# Tuning a nanobody against a ribonuclease P protein

The target was the protein component of ribonuclease P from Katanobacteria: MLIKKHRLTTRYEYGKVRRDGTHIPSRFFHLYYLKRYDPTEDTKVGIVVSNKFSKSAPERNHLKRIFREIIRTNFGKIKSGYWIVVHPKFNAKEAKYEKINLDFLKILQKSPFAQEL

The starting binder was a 124-residue nanobody: QVQLVESGGGLVQAGDSLTLSCAASGRISSNYFIGWFRQHPGKEREFVASIRWGYDVTYYADSVKGRFTISRDDVKNMVYLQMNSLKPEDTAVYYCAALYAGRKLLKPEGYEYWGQGTQVTVSS

Structure prediction before any mutation:
Amino acid sequence: MLIKKHRLTTRYEYGKVRRDGTHIPSRFFHLYYLKRYDPTEDTKVGIVVSNKFSKSAPERNHLKRIFREIIRTNFGKIKSGYWIVVHPKFNAKEAKYEKINLDFLKILQKSPFAQEL
Amino acid sequence: QVQLVESGGGLVQAGDSLTLSCAASGRISSNYFIGWFRQHPGKEREFVASIRWGYDVTYYADSVKGRFTISRDDVKNMVYLQMNSLKPEDTAVYYCAALYAGRKLLKPEGYEYWGQGTQVTVSS
């Protein structure tokens, strides 16, 4: 789990990314990112799992745990100055962790928020 | 403000191992990489390895992959560079340096804080 300063926590933050952010679709999730005006601002990430596609709270929590771990292990590859929201797709619940992680890495490599080498 | 102090340099034979240490004073945030550059005589500083503070994300120069390992100890505020299978071409002054995440990792120009350097000499 990311430390608190790297987590999106407020309705305002999530709303801002949804309204003004750039969408990247992928195989197992949708990603929205918003570049902050100050590039040294802490990057914050949030995960949203819709009740519409899973009524099982244990199942939704499991999916959240999978995506939290993917974000946590790759966060050091993400530069500062972004707000990011990840929306798992329904098919992610049946996918292996390794495949979802590869999908995320693919998106990260194409993104403007990947740590520059 | 962060201060960085290297130690552990010395003279070794080709094939030997050596561990460099970088002691950081002050608070290091998870928005920083701490890493190593080296400078051969008459050359520019070149990237060796880095680690993101608070995370297990590491980067290595191709010339050292598989031989060098970077690690950290958050409690002691230490970064270590384990150098195995040393070659004469690893001879250089090694510098510890700190980079705020988002700046270019492989280039020395973006690094805010630097240590004084420690000499590593590998004889054949």

The site combined target loop residues near the N-terminus, around T40 and at the C-terminal tail (Q115 to L117) with a stretch from R72 to S80, where a helix runs out into a loop. All structures and outcomes were computed, and none was measured in the laboratory. Residues are numbered sequentially along each chain, without an antibody numbering scheme. Each trial made swaps in the best design so far, called the template.

## Trial 1: Y55→D, K104→L

In the starting nanobody, Y55 of CDR2 lay against target L2 and F75, while K104 of CDR3 only grazed target E116 and L117. With aspartate and leucine in their places, the design was expected to be a much weaker binder. It could not be placed reliably on the target, leaving no new contacts to inspect. Putting a charge beside two hydrophobic side chains was a plausible cause, though the lost lysine may also have mattered.

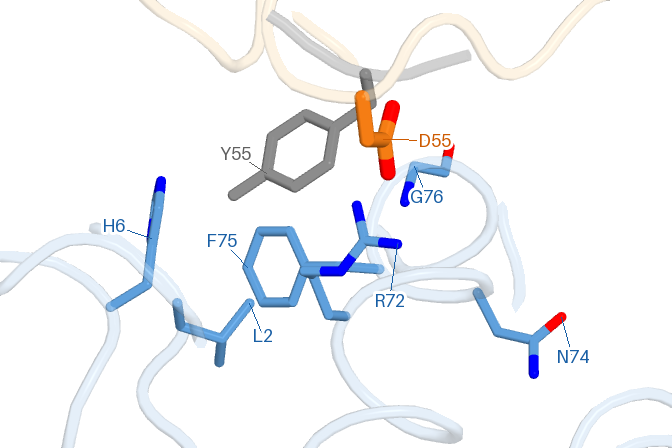
Y55→D overlaid on the template's pose near target L2, H6 and F75, with the old side chain gray, the new one orange and target residues blue. Here and below, any dashes link polar atoms that lie close in one sampled model; the text goes by what most predictions agree on, which may be fewer bonds.

## Trial 2: Y55→R, L105→I

Arginine replaced the same tyrosine, and isoleucine replaced L105 of CDR3, which touched target L117 and shared a backbone-to-backbone hydrogen bond with target E116. Again a much weaker binder was expected, and the pose was uncertain. The hydrophobic patch may have disliked either charge, or the β-branched isoleucine may have disturbed the backbone pairing.

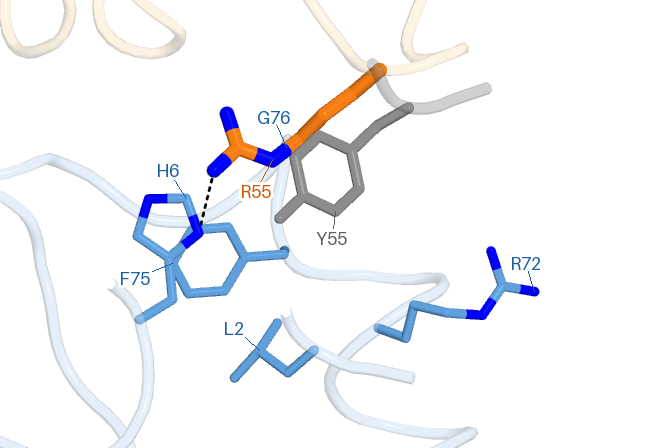
Y55→R beside target L2, R72 and F75.

## Trial 3: S30→D, F33→L, A101→S

In CDR1, S30 hydrogen-bonded to target H6 and F33 rested on target Q115. In CDR3, the backbone of A101 bonded to target S80. Swapping all three gave a design expected to be a much stronger binder, and it became the template.

D30 kept the bond to target H6, packed against that histidine and added a salt bridge to target K5. The new hydroxyl of S101 reached the backbone of target S80, while its own backbone bonded to target Q115. L33 only skimmed that glutamine, and elsewhere Y55 lost touch with target L2 and G102 lost its backbone bond to target Q115. The charge pair and the serine's bonds probably outweighed these losses, but no single swap could be credited.

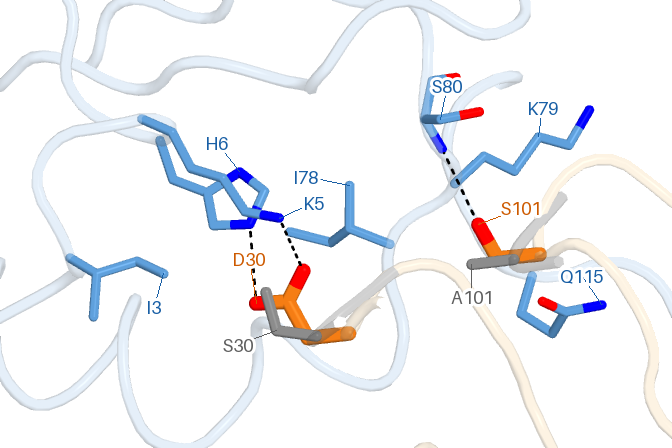
S30→D and A101→S with target K5, H6, S80 and Q115.

## Trial 4: Y100→P

Y100 of CDR3 sat against target T40 and S80 and hydrogen-bonded to the backbone of that threonine. Proline here was expected to make a much weaker binder. P100 held no lasting contact with the target, and a new contact between L105 and target Q115 did not compensate. Losing the ring was the likely cost, perhaps compounded by proline's restriction of the loop.

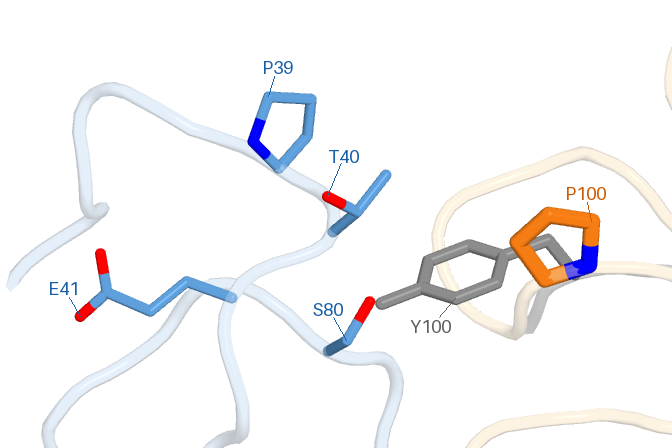
Y100→P near target P39, T40 and S80.

## Trial 5: N31→L, V57→F, Y59→S

N31 of CDR1 hydrogen-bonded to target D42. In CDR2, V57 met target G76 and K77 at the helix end, and Y59 covered target Q115 and L117. The expectation for this triple swap was a far weaker binder, with no dependable pose. Each change offered an explanation: leucine cannot make asparagine's side-chain hydrogen bonds, phenylalanine might crowd the helix, and serine is too small to replace a ring.

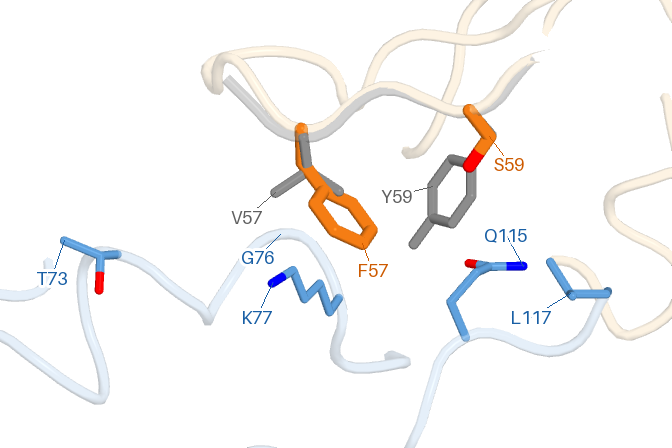
V57→F and Y59→S overlaid on the template's pose, with target G76, K77, Q115 and L117.

## Trial 6: D30→T, L106→W

Threonine replaced the aspartate that engaged target K5 and H6, and tryptophan replaced L106 of CDR3, which leaned on target L117. This variant was expected to bind much more weakly. T30 hydrogen-bonded to both of the aspartate's partners but, being neutral, formed no salt bridge, while W106 still met target L117. That pointed toward the lost charge, without excluding a penalty for tryptophan's bulk.

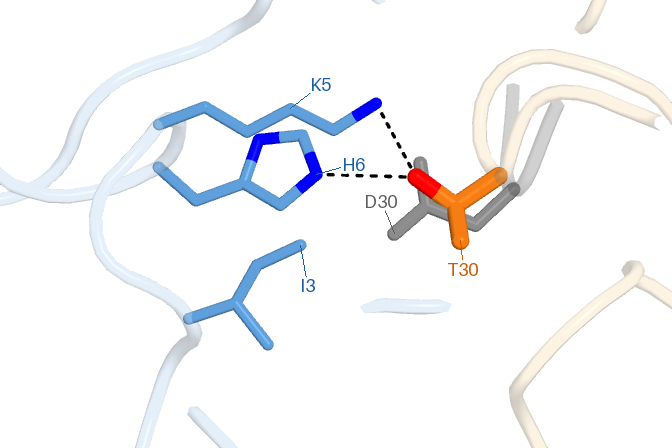
D30→T beside target I3, K5 and H6.

## Trial 7: R52→Y, Y55→F, L106→Y

R52 of CDR2 hydrogen-bonded to the backbone of target G76 and I78. Y55 now lay on target F75 and G76, and L106 on target L117. Together the swaps were expected to yield a much weaker binder, and no trustworthy pose emerged. Arginine suits the free carbonyls at a helix's C-terminal end, so its removal was a reasonable suspect, although the other swaps could have contributed.

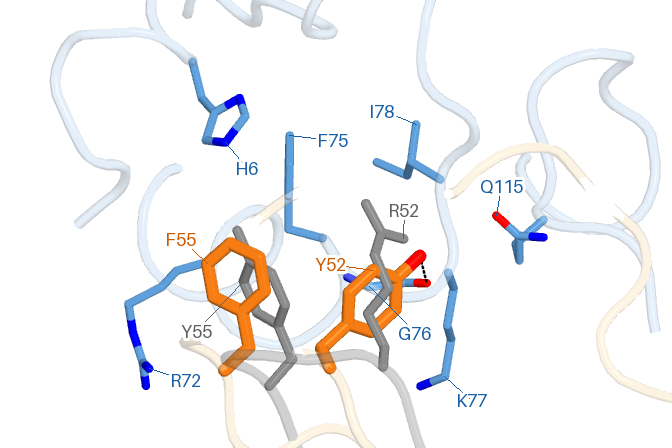
R52→Y and Y55→F with target F75, G76 and I78.

## Trial 8: Y100→F

This swap removed only the hydroxyl from Y100, which bonded to the backbone of target T40 while its ring touched target T40 and S80. The result was expected to be a stronger binder and became the template. F100 kept both packing contacts without the hydrogen bond. Taken with the proline result, this suggested that the ring was the useful part, and that the hydroxyl's bond may not have repaid the cost of shedding water.

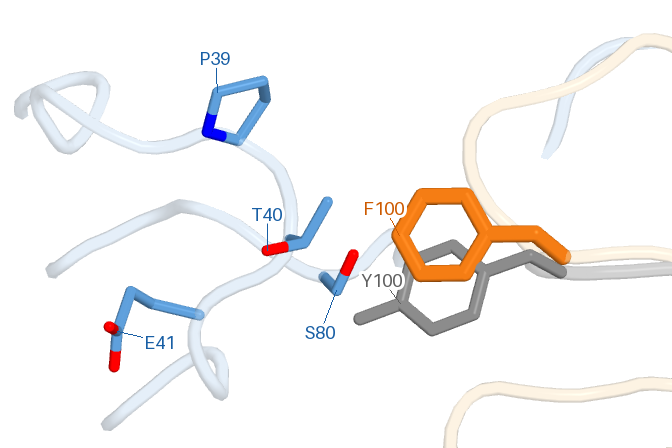
Y100→F near target P39, T40 and S80.

## Trial 9: D30→E, L99→Y

D30 paired with target K5 and H6 but also sat near the like charge of target D42. L99 of CDR3 made only glancing contact with target Q115. Enlarging both was expected to give a far weaker binder, whose position on the target was unresolved. Glutamate's extra reach may have spoiled the salt bridge or increased the repulsion, or the tyrosine may not have fitted.

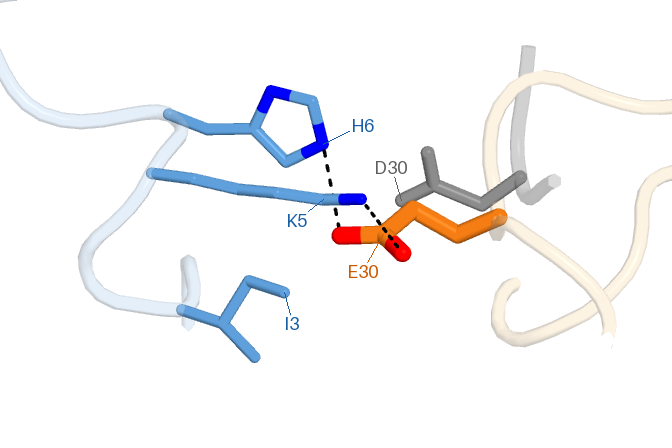
D30→E beside target I3, K5 and H6.

## Trial 10: Y59→D

Y59, lying across target Q115 and L117, was changed alone to aspartate. A much weaker binder was expected from this one swap. There was no reliable pose to examine, but a short, charged side chain would be a poor substitute for a ring against leucine. A need for that packing would also fit the serine result in trial 5.

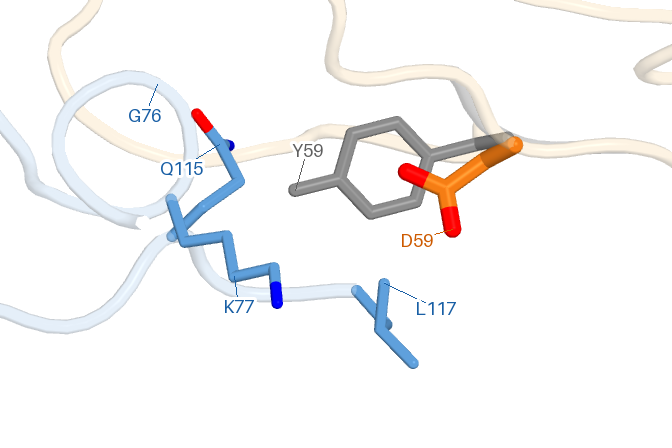
Y59→D overlaid on the template's pose near target K77, Q115 and L117.

## Trial 11: K107→R

K107 of CDR3 had no persistent contact with the target. With arginine there, the design was expected to be about as strong a binder as the template, which was retained. R107 found no steady partner either, so exchanging one positive residue for another presumably went unnoticed at the interface.

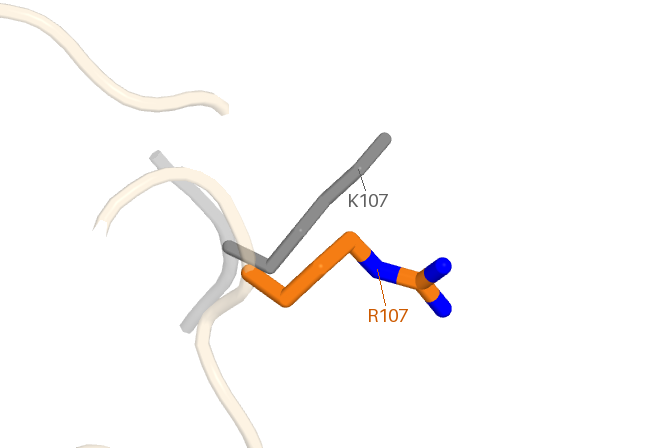
K107→R, with no target residue near enough to be drawn.

## Trial 12: Y55→N, G102→P

Asparagine replaced the tyrosine on target F75 and G76, and proline replaced G102 of CDR3, which just brushed target K79. The pair was expected to make the nanobody a much weaker binder, and the complex could not be modelled with confidence. Either the missing ring or a stiffened CDR3 backbone could have been responsible.

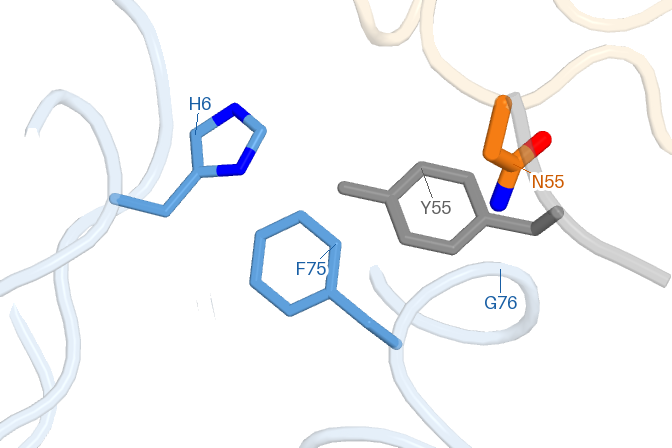
Y55→N beside target H6, F75 and G76.

## Trial 13: V57→S, G102→F

V57, against target G76 and K77, became the smaller serine, while G102, scarcely touching target K79, became phenylalanine. This design was expected to be a stronger binder, and both swaps entered the template. F102 settled against target P39 and T40, S57 kept the contact with target G76, and L33 now packed against target Q115. An aromatic ring pairs well with proline, so the added surface was the likelier source of the gain, though the swaps were never tested separately.

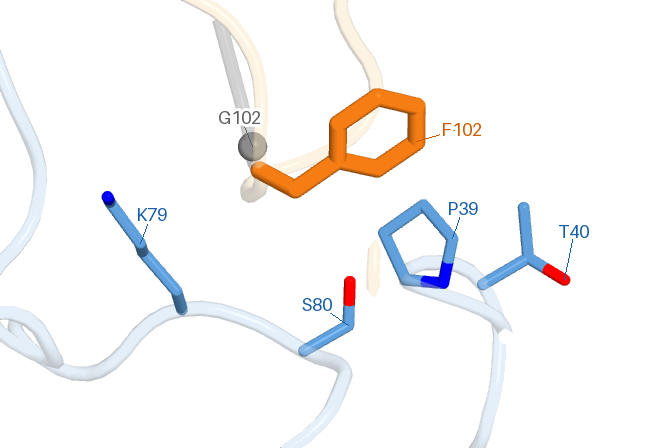
G102→F with target P39, T40, K79 and S80.

## Trial 14: Y55→F, R103→N, L106→I

Y55 contacted target F75 and G76, the backbone of R103 in CDR3 bonded to target Q115, and L106 touched target L117. With all three swapped, a far weaker binder was expected, and no convincing pose was found. The earlier contacts did not explain this, since the replacements could in principle have kept them.

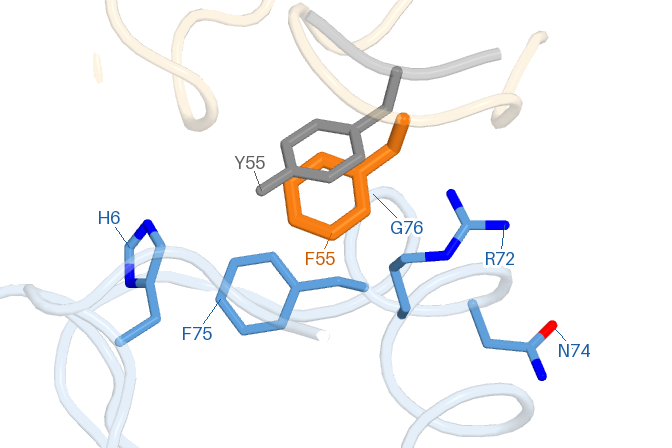
Y55→F overlaid on the template's pose near target H6, F75 and G76.

## Trial 15: F100→D, F102→P, R103→Y

These swaps all fell in CDR3, where F100 lay on target T40 and S80, F102 lay on target P39 and T40, and R103 made its backbone bond to target Q115. The variant was expected to be a much weaker binder. Its placement was too doubtful to show contacts, but removing both rings probably stripped away the packing around target T40. The part played by Y103 remained unknown.

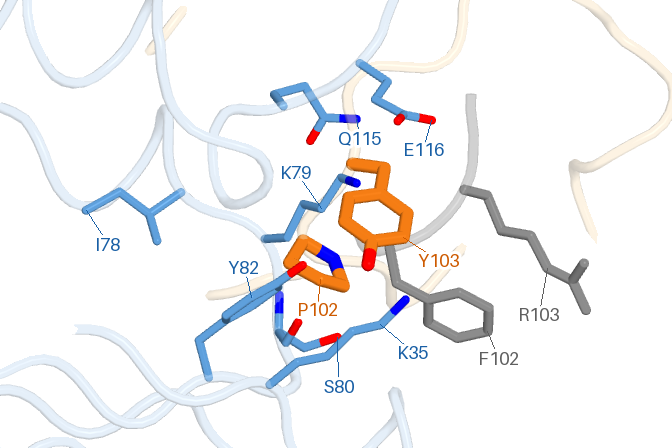
F102→P and R103→Y overlaid on the template's pose, with target K79, S80, Q115 and E116.

## Trial 16: S101→A, K104→R

S101, which bridged target S80 and Q115, reverted to alanine, and K104, by now resting on target E116, became arginine. Binding was expected to be much weaker. The nanobody shifted on the target, and neither new residue kept a stable contact. The serine hydroxyl may have helped hold CDR3 in place, consistent with trial 3, although the arginine could also have driven the shift.

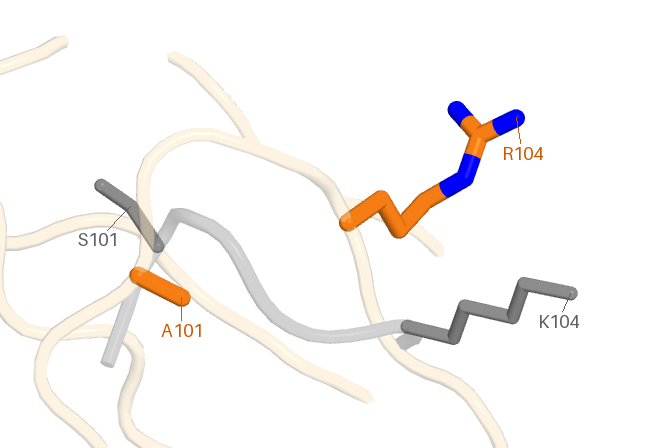
S101→A and K104→R, with the template overlaid on the variant's pose and no target residue near enough to be drawn.

## The final design and what the target wants

The best design came from trial 13 and was expected to be a much stronger binder than the starting nanobody. It carried S30→D, F33→L, V57→S, Y100→F, A101→S and G102→F, and its interface was predicted with confidence.

Its sequence was: QVQLVESGGGLVQAGDSLTLSCAASGRISDNYLIGWFRQHPGKEREFVASIRWGYDSTYYADSVKGRFTISRDDVKNMVYLQMNSLKPEDTAVYYCAALFSFRKLLKPEGYEYWGQGTQVTVSS

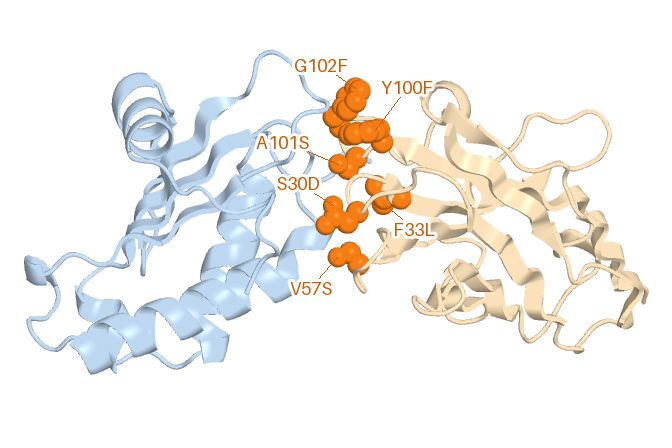
The final complex, with the target pale blue, the nanobody pale orange and side chains that differ from the start as orange spheres.

In CDR1, the predictions favored a short acidic side chain at 30, facing target K5 and H6, with N31 bonded to target D42. In CDR2, the favored design used R52 to bond to the backbone at the target's helix end, small S57 beside target G76, and tyrosines at 55 and 59 to cover target F75 and L117 respectively.

In CDR3, the predictions favored phenylalanines at 100 and 102 around target P39, T40 and S80, with serine at 101 linking target S80 and Q115. The backbones of R103 and L105 held the target's tail, and leucines 105 and 106 packed against target L117. Position 107 accepted either lysine or arginine.

The clearest things to avoid, each shown by a single swap, were proline at 100 and aspartate at 59, both of which removed a packing ring. Designs that replaced D30, R52, Y55, S101 or L106, or put proline at 102, were also expected to be much weaker binders, but those swaps always came with others, so their individual costs remained uncertain.